# Editing a minibinder against a plant glutaredoxin

The starting design is a helical minibinder of 83 residues that sits against a patch of loops and helices on a glutaredoxin from flowering plants (Mesangiospermae). All structures and outcomes described here are computed rather than measured, and real binding may differ.

Target sequence: MGSIFSSQKSKEEREMALNKAKETASSAPVVVFSKTYCGYCKRVKDLFNQLSAAYKVIELDEESDGADIQAALAEWTGQKTVPNVFIAGKHIGGCDSVLAKHQAGQLTSLLTDAGAIANNSAQL

Starting binder sequence: SPLTPKEQENLGYLIRFLEHMLKQYPSEDLKKATARVKRLGEKGENPDLLERLIAIYDDNMKDPDGSQRKAAKEVVRLVKANQ

Co-folded model of the target and the binder:
């Protein structure tokens, strides 16, 4: 299916996939476009779990239009690979980018500002 | 020498990748190769082969232009060559 996403795919089909990619990327405080067999995707999910961040996962290999969405993400963001991570609707990047922000001490505040980590509002 | 903990984890993802490819592009060669990779991992046999197969998988996952079908075919080829 991805291989038939050649230059002959209609403009309308590409625009629909692009719109869906953008809507999905903004549909939660953190969105991870992923594949179930991707170890780098697992690493990013593990980090968010360690930080107790809420995140939405789209497993592109399980979506009927996953190849179209991945192509749209590449057109929109320039990134062809998974994981492809958005926080507060802003493109963060792949596994290396997320890990770099974490190591720089920036990731937790991004997640808190996006509403993906509670400000411990439940009981402190 | 046996696989490192990291290589053992990546072996799991290689197997999941091969199972995904088997669903997408069923073939007897791919089915047999997948089963053999699982057995080698379970028995701790032929770690040099497993390291090479893991590298094919990992290189494909990192490559923006990587072909999943080409990577799966290379895994099959190497498994067959090392039977």
């Amino acid at each position: 299916m991805g291989s038939i996403f050649s230059s002959q795919k209609s403009k309308e089909e590409r625009e629909m996939a692009l719109n869906k990619a953008k809507e999905t990327a903004s549909s939660a405080p953190v969105v991870v476009f992923s594949k179930t067999y991707c170890g780098y995707c697992k690493r990013v999910k593990d980090l968010f779990n360690q930080l107790s961040a809420a995140y939405k996962v789209i497993e592109l290999d399980e979506e009927s239009d996953g190849a179209d969405i991945q192509a749209a993400l590449a057109e929109w963001t320039g990134q062809k690979t998974v994981p492809n991570v958005f926080i507060a609707g802003k493109h963060i990047g792949g596994c290396d980018s997320v890990l770099a922000k974490h190591q720089a001490g920036q990731l937790t505040s991004l997640l808190t500002d996006a509403g993906a980590i509670a400000n411990n509002s439940a009981q402190l | 020498s046996p696989l490192t903990p990291k290589e053992q984890e990546n072996l799991g993802y290689l197997i999941r990748f091969l199972e995904h490819m088997l669903k997408q592009y069923p073939s007897e060669d791919l089915k047999k190769a997948t089963a053999r990779v699982k057995r080698l991992g379970e028995k701790g046999e032929n770690p040099d082969l497993l390291e090479r197969l893991i590298a094919i998988y990992d290189d494909n996952m990192k490559d923006p232009d990587g072909s999943q079908r080409k990577a799966a075919k290379e895994v099959v080829r190497l498994v067959k060559a090392n039977q």

Binder helices 1, 3 and 4 gather around target Tyr37, a loop residue. Helix 3 also meets target Tyr40, and the loop after it reaches target Lys80. Each mutant carries one edit and is compared with the template, meaning the best design so far.

## Tyr13Asn

Tyr13, in binder helix 1, lies against target Tyr37, Cys38, Gly39 and Lys42. Replacing it with asparagine likely disfavors complex formation strongly. The mutant has no reliable docked position, perhaps because a short amide cannot cover the surface that the ring spans.

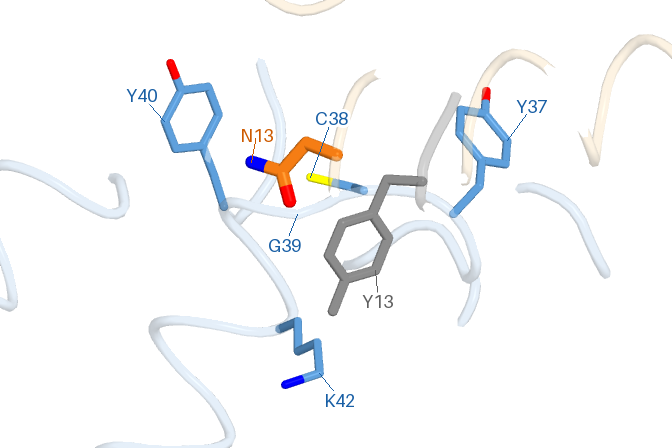
Tyr13Asn, with the old side chain in gray, the new one in orange, and target Tyr37, Cys38, Gly39, Tyr40 and Lys42 in blue. Throughout, dashed lines are the polar contacts of just the one model drawn; the text goes by what most predictions agree on, which may be fewer bonds.

## Gln68Phe

Gln68, in binder helix 4, hydrogen bonds to target Tyr37. Taken on its own, Gln68Phe is predicted to disfavor binding heavily. No convincing complex emerges. The phenyl ring cannot supply that hydrogen bond, and its bulk may also fit poorly.

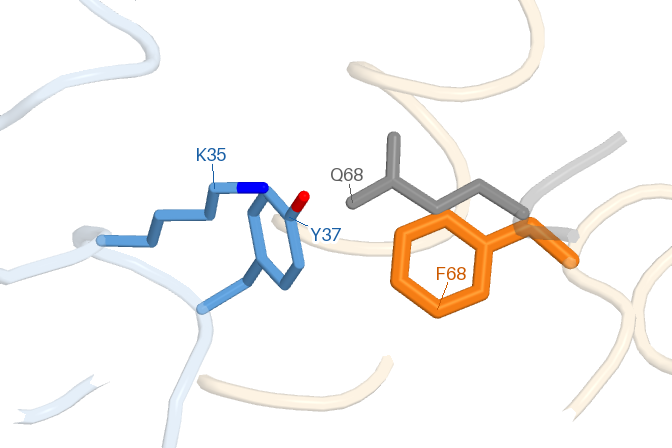
Gln68Phe beside target Lys35 and Tyr37.

## Arg16Asn

Arg16, in binder helix 1, hydrogen bonds to the backbone of target Thr36 and rests on Tyr37. Arg16Asn is a large predicted regression from the template. The binder's placement becomes uncertain, and asparagine is probably too short to make either contact.

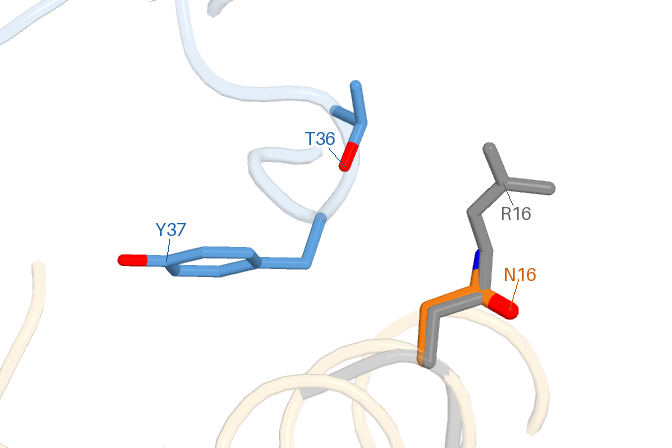
Arg16Asn laid onto the template's pose, with target Thr36 and Tyr37.

## His20Arg

One turn farther along, binder His20 also touches target Tyr37. With His20Arg, the expected affinity falls sharply. The mutant cannot be placed with confidence, and a long cation may be a poor substitute for a compact ring here.

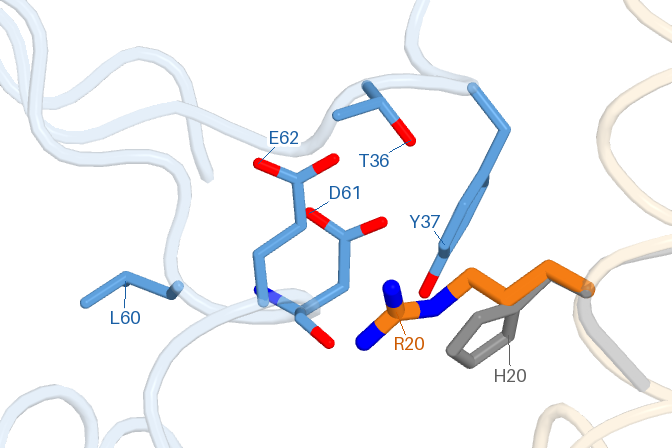
His20Arg laid onto the template's pose, with target Thr36, Tyr37, Leu60, Asp61 and Glu62.

## Lys62Met

Lys62, in binder helix 3, leans on target Tyr40. Lys62Met likely disfavors complex formation. There is no dependable structure to show why. Methionine offers a similar length without the charge, which suggests that lysine contributes more than packing.

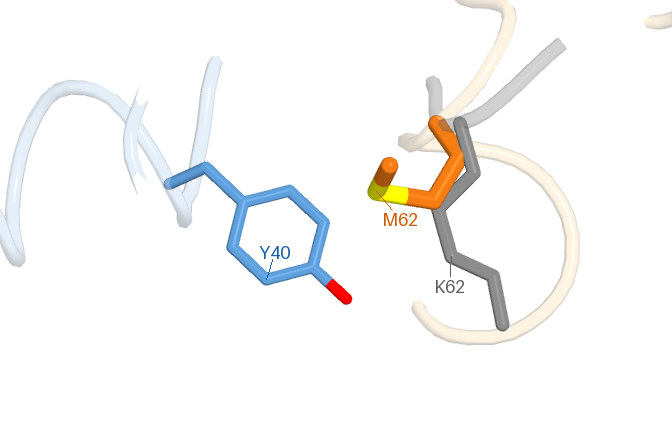
Lys62Met beside target Tyr40.

## His20Met

This edit exchanges the binder's His20 ring, which contacts target Tyr37, for a flexible nonpolar chain. On its own, His20Met appears to weaken predicted binding. The docking is uncertain, but hydrophobicity alone seems not to replace the shape or polarity of histidine.

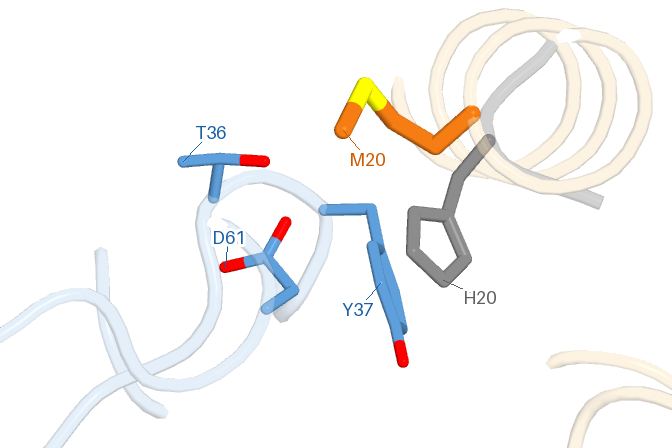
His20Met with target Thr36, Tyr37 and Asp61.

## Tyr57Gln

Tyr57, in binder helix 3, hydrogen bonds to the target backbone at Tyr37 and Gly39. Tyr57Gln is computed to fall far behind the template, and no trustworthy arrangement is found. Glutamine can form hydrogen bonds, but may lack the rigidity with which a ring presents its polar group.

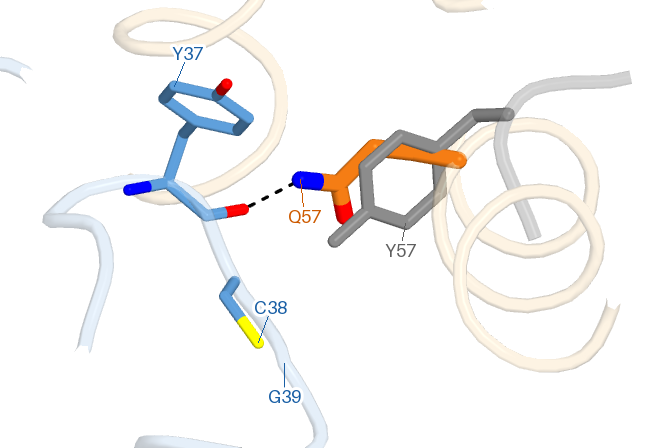
Tyr57Gln with target Tyr37, Cys38 and Gly39.

## Gln68Tyr

Here tyrosine replaces binder Gln68, a hydrogen-bond partner of target Tyr37. With Gln68Tyr, the predicted affinity falls. The new contacts cannot be read reliably. Although the hydroxyl can hydrogen bond, the large ring may hold it in an unsuitable place.

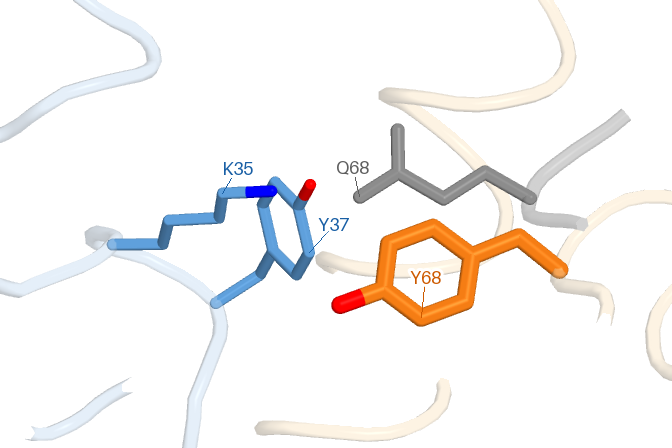
Gln68Tyr beside target Lys35 and Tyr37.

## Gln68Glu

The amide of binder Gln68, bonded to target Tyr37, now becomes a carboxylate of nearly the same shape. Gln68Glu likely favors complex formation. Glutamate keeps the hydrogen bond, packs against Tyr37 and forms a salt bridge with target Lys35. The gain probably comes from adding a complementary charge while preserving the fit. This mutant becomes the template.

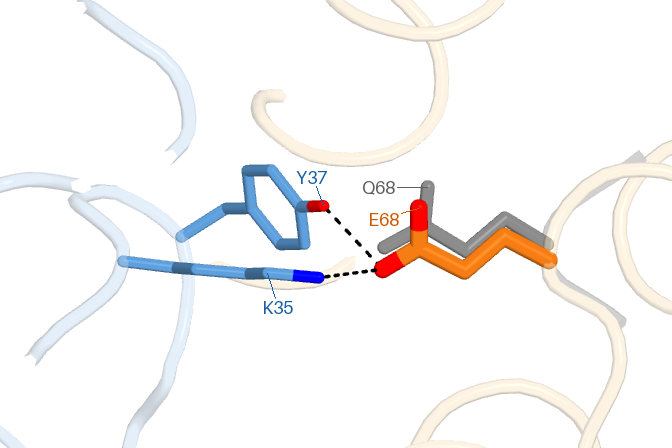
Gln68Glu beside target Lys35 and Tyr37.

## Phe17Ile

Phe17, in binder helix 1, presses against target Tyr37. Taken alone, Phe17Ile is expected to disfavor binding strongly. The complex loses its well-defined geometry. Isoleucine is also hydrophobic, but its shorter, branched side chain probably cannot reproduce the contact between two aromatic rings.

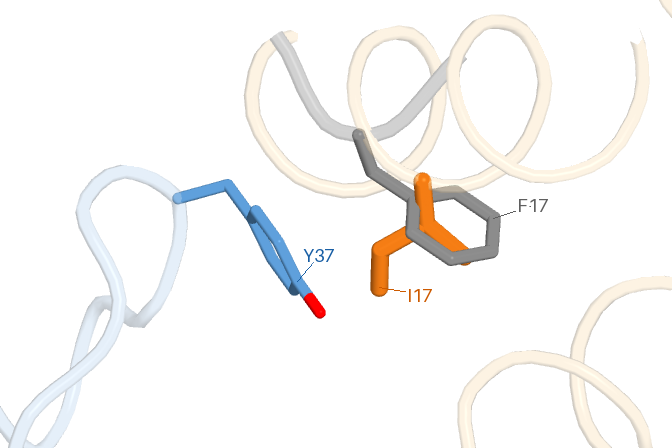
Phe17Ile beside target Tyr37.

## Met61Asp

Met61, in binder helix 3, nestles against target Tyr37, Cys38 and Tyr40. Met61Asp is a major predicted step back from the template and yields no credible docking. Aspartate would offer less nonpolar surface, and stripping water from its charge is likely to be costly.

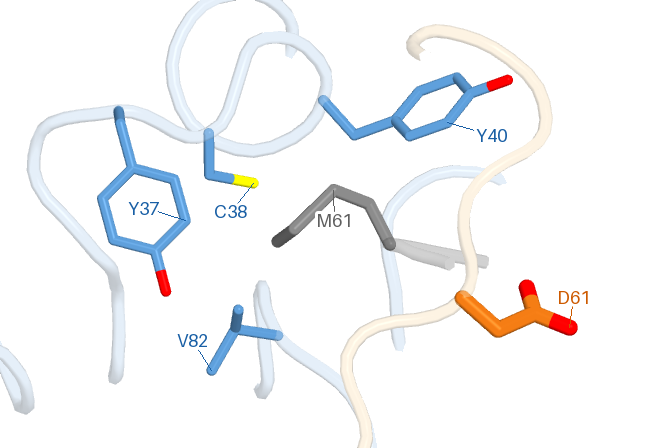
Met61Asp with target Tyr37, Cys38, Tyr40 and Val82.

## Glu9Arg

Glu9, in binder helix 1, only grazes target Lys42. With Glu9Arg, the modelled affinity drops. Arginine finds no consistent partner on the target. Because charges interact at a distance, the reversal may turn a mild attraction to Lys42 into repulsion.

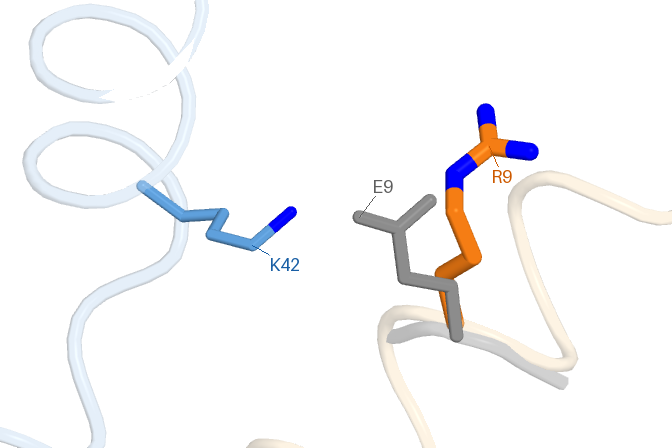
Glu9Arg beside target Lys42.

## His20Asp

In the current template, binder His20 contacts both Tyr37 and Asp61 of the target. His20Asp likely disfavors complex formation. The new aspartate forms a salt bridge with target Lys35, and both hydrogen bonds to and packs against Tyr37. However, the binder shifts: its Asp58 loses a hydrogen bond to target Tyr40, its Met61 leaves target Tyr37, and its Asp65 loses a salt bridge to target Lys80. These losses seem to outweigh the attractive local contacts.

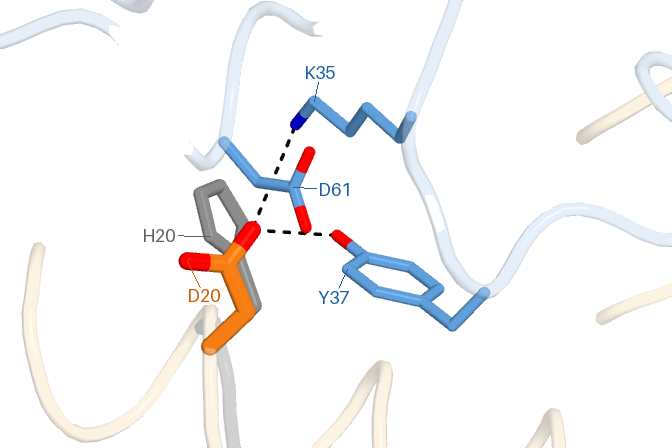
His20Asp with the old binder laid onto the new pose, showing target Lys35, Tyr37 and Asp61.

## Tyr13Phe

This edit removes the hydroxyl from binder Tyr13, which covers target Tyr37, Cys38, Gly39 and Lys42. Taken on its own, Tyr13Phe is predicted to favor binding. Phenylalanine touches the same residues, so the contacts do not explain the gain, although a ring without a hydroxyl may be easier to bury. The template now carries Tyr13Phe and Gln68Glu.

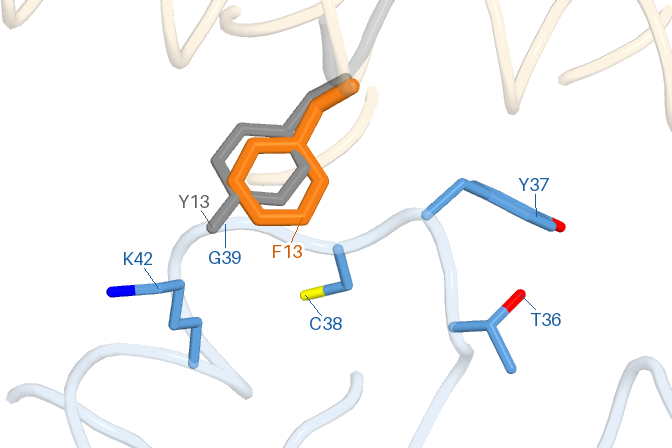
Tyr13Phe with target Thr36, Tyr37, Cys38, Gly39 and Lys42.

## Asp65Gln

Asp65, in the binder loop after helix 3, forms a salt bridge with target Lys80. Asp65Gln is a computed regression from the template. Glutamine makes no lasting contact with the target, presumably because a neutral amide attracts the lysine less strongly.

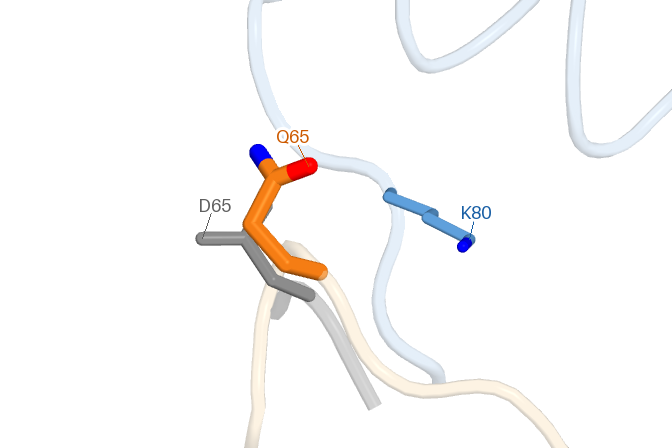
Asp65Gln beside target Lys80.

## Pro64Ala

In the same binder loop, Pro64 rests against target Lys80. With Pro64Ala, the expected affinity falls. Alanine merely brushes target Lys80 and Thr81. The proline ring probably supplies useful surface, and may also stiffen the loop that presents Asp65.

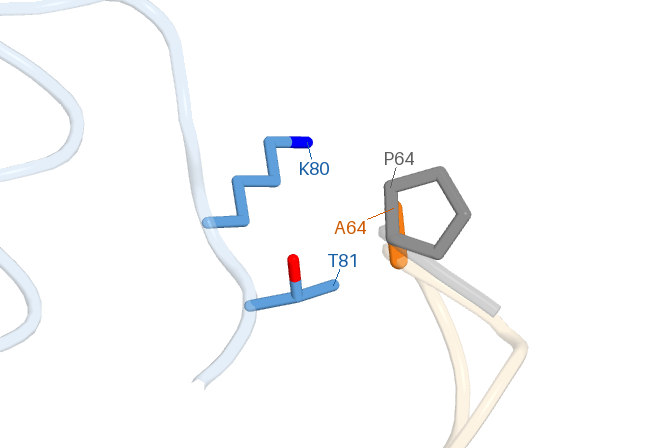
Pro64Ala with target Lys80 and Thr81.

## Glu68Trp

Binder Glu68 pairs with target Lys35 and holds Tyr37 through a hydrogen bond and packing. Glu68Trp likely disfavors complex formation by a wide margin. No clear bound arrangement remains. Tryptophan removes the negative charge and may also crowd the site.

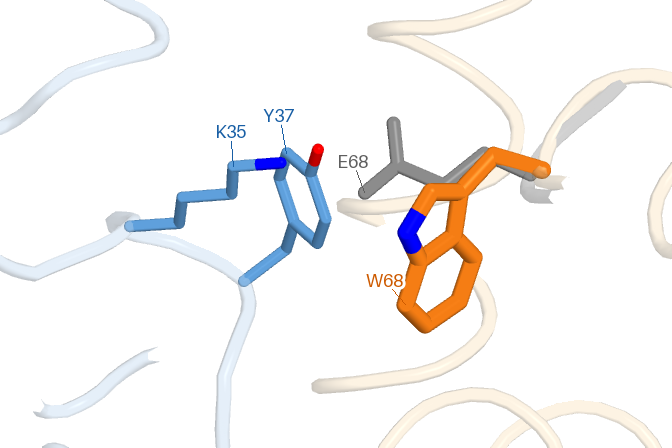
Glu68Trp laid onto the template's pose, with target Lys35 and Tyr37.

## Glu68Met

Methionine, unbranched and of similar length, next replaces binder Glu68 opposite target Lys35 and Tyr37. By itself, Glu68Met is predicted to disfavor binding strongly. Packing against Tyr37 survives, but the salt bridge and hydrogen bond disappear. Elsewhere, binder Pro64 gains contact with target Thr81, while binder His20 loses contact with target Asp61. Filling the space at position 68 seems insufficient without the polar interactions.

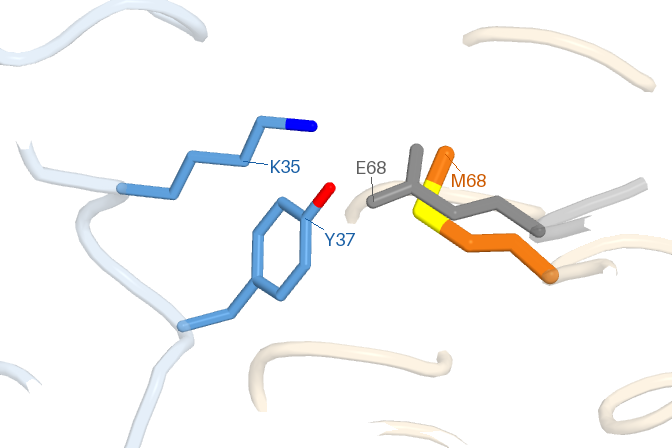
Glu68Met beside target Lys35 and Tyr37.

## Tyr57His

In the template, binder Tyr57 packs against target Tyr37 and hydrogen bonds to the backbone of both Tyr37 and Gly39. Tyr57His is a large predicted improvement on the template. Histidine retains the packing and the bond to Tyr37, but gives up the bond to Gly39. Next door, binder Asp58 exchanges its hydrogen bond to target Tyr40 for a backbone hydrogen bond to the same residue. A smaller polar ring may let helix 3 settle more comfortably, though the contacts alone do not explain so large a gain. The edit is carried forward.

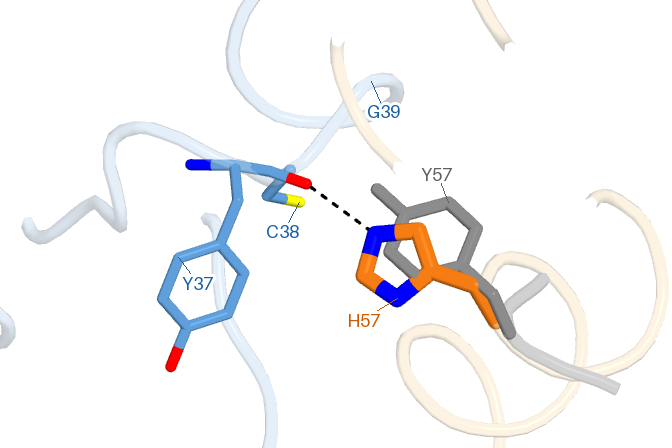
Tyr57His with target Tyr37, Cys38 and Gly39.

## Tyr13Phe, Tyr57His and Gln68Glu together

The best design of the series combines these three edits and ranks far above the starting design, with a confidently predicted interface.

Final binder sequence: SPLTPKEQENLGFLIRFLEHMLKQYPSEDLKKATARVKRLGEKGENPDLLERLIAIHDDNMKDPDGSERKAAKEVVRLVKANQ

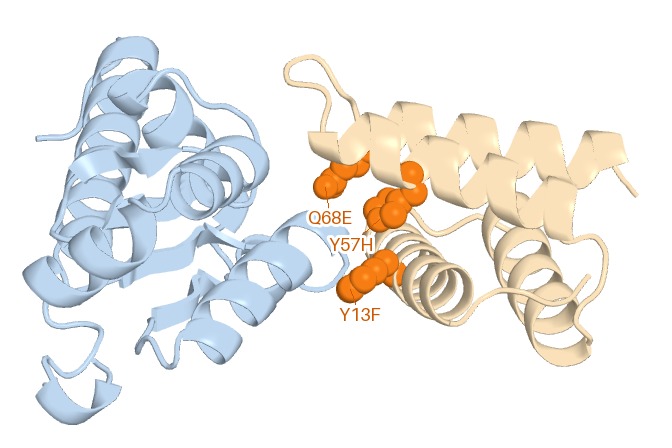
The final complex, with the target in pale blue, the binder in pale orange, and the side chains from Tyr13Phe, Tyr57His and Gln68Glu as orange spheres.

## What the target wants from a binder

The predictions favor a binder that surrounds target Tyr37. On binder helix 1, this means phenylalanines at positions 13 and 17, a long arginine at 16 and a histidine at 20. On helix 3, histidine is the preferred residue of those tried at 57, where it bonds to the target backbone. Binder Met61 supplies nonpolar packing across target Tyr37, Cys38 and Tyr40, while binder Asp58 and Lys62 also engage Tyr40.

Around this center, the predictions favor acidic side chains facing the target's lysines. In the final design, binder Glu68 pairs with target Lys35, binder Asp65 with target Lys80, and binder Glu9 with target Lys42. Proline is preferred to alanine at binder position 64.

The predictions disfavor trading the binder's interface rings for non-aromatic side chains, shortening Arg16, putting aspartate at 61 or methionine at 62, and placing aromatic or nonpolar residues at 68. They also disfavor neutralizing or reversing the acidic charges. A new salt bridge appears most useful when it leaves the rest of the interface in place.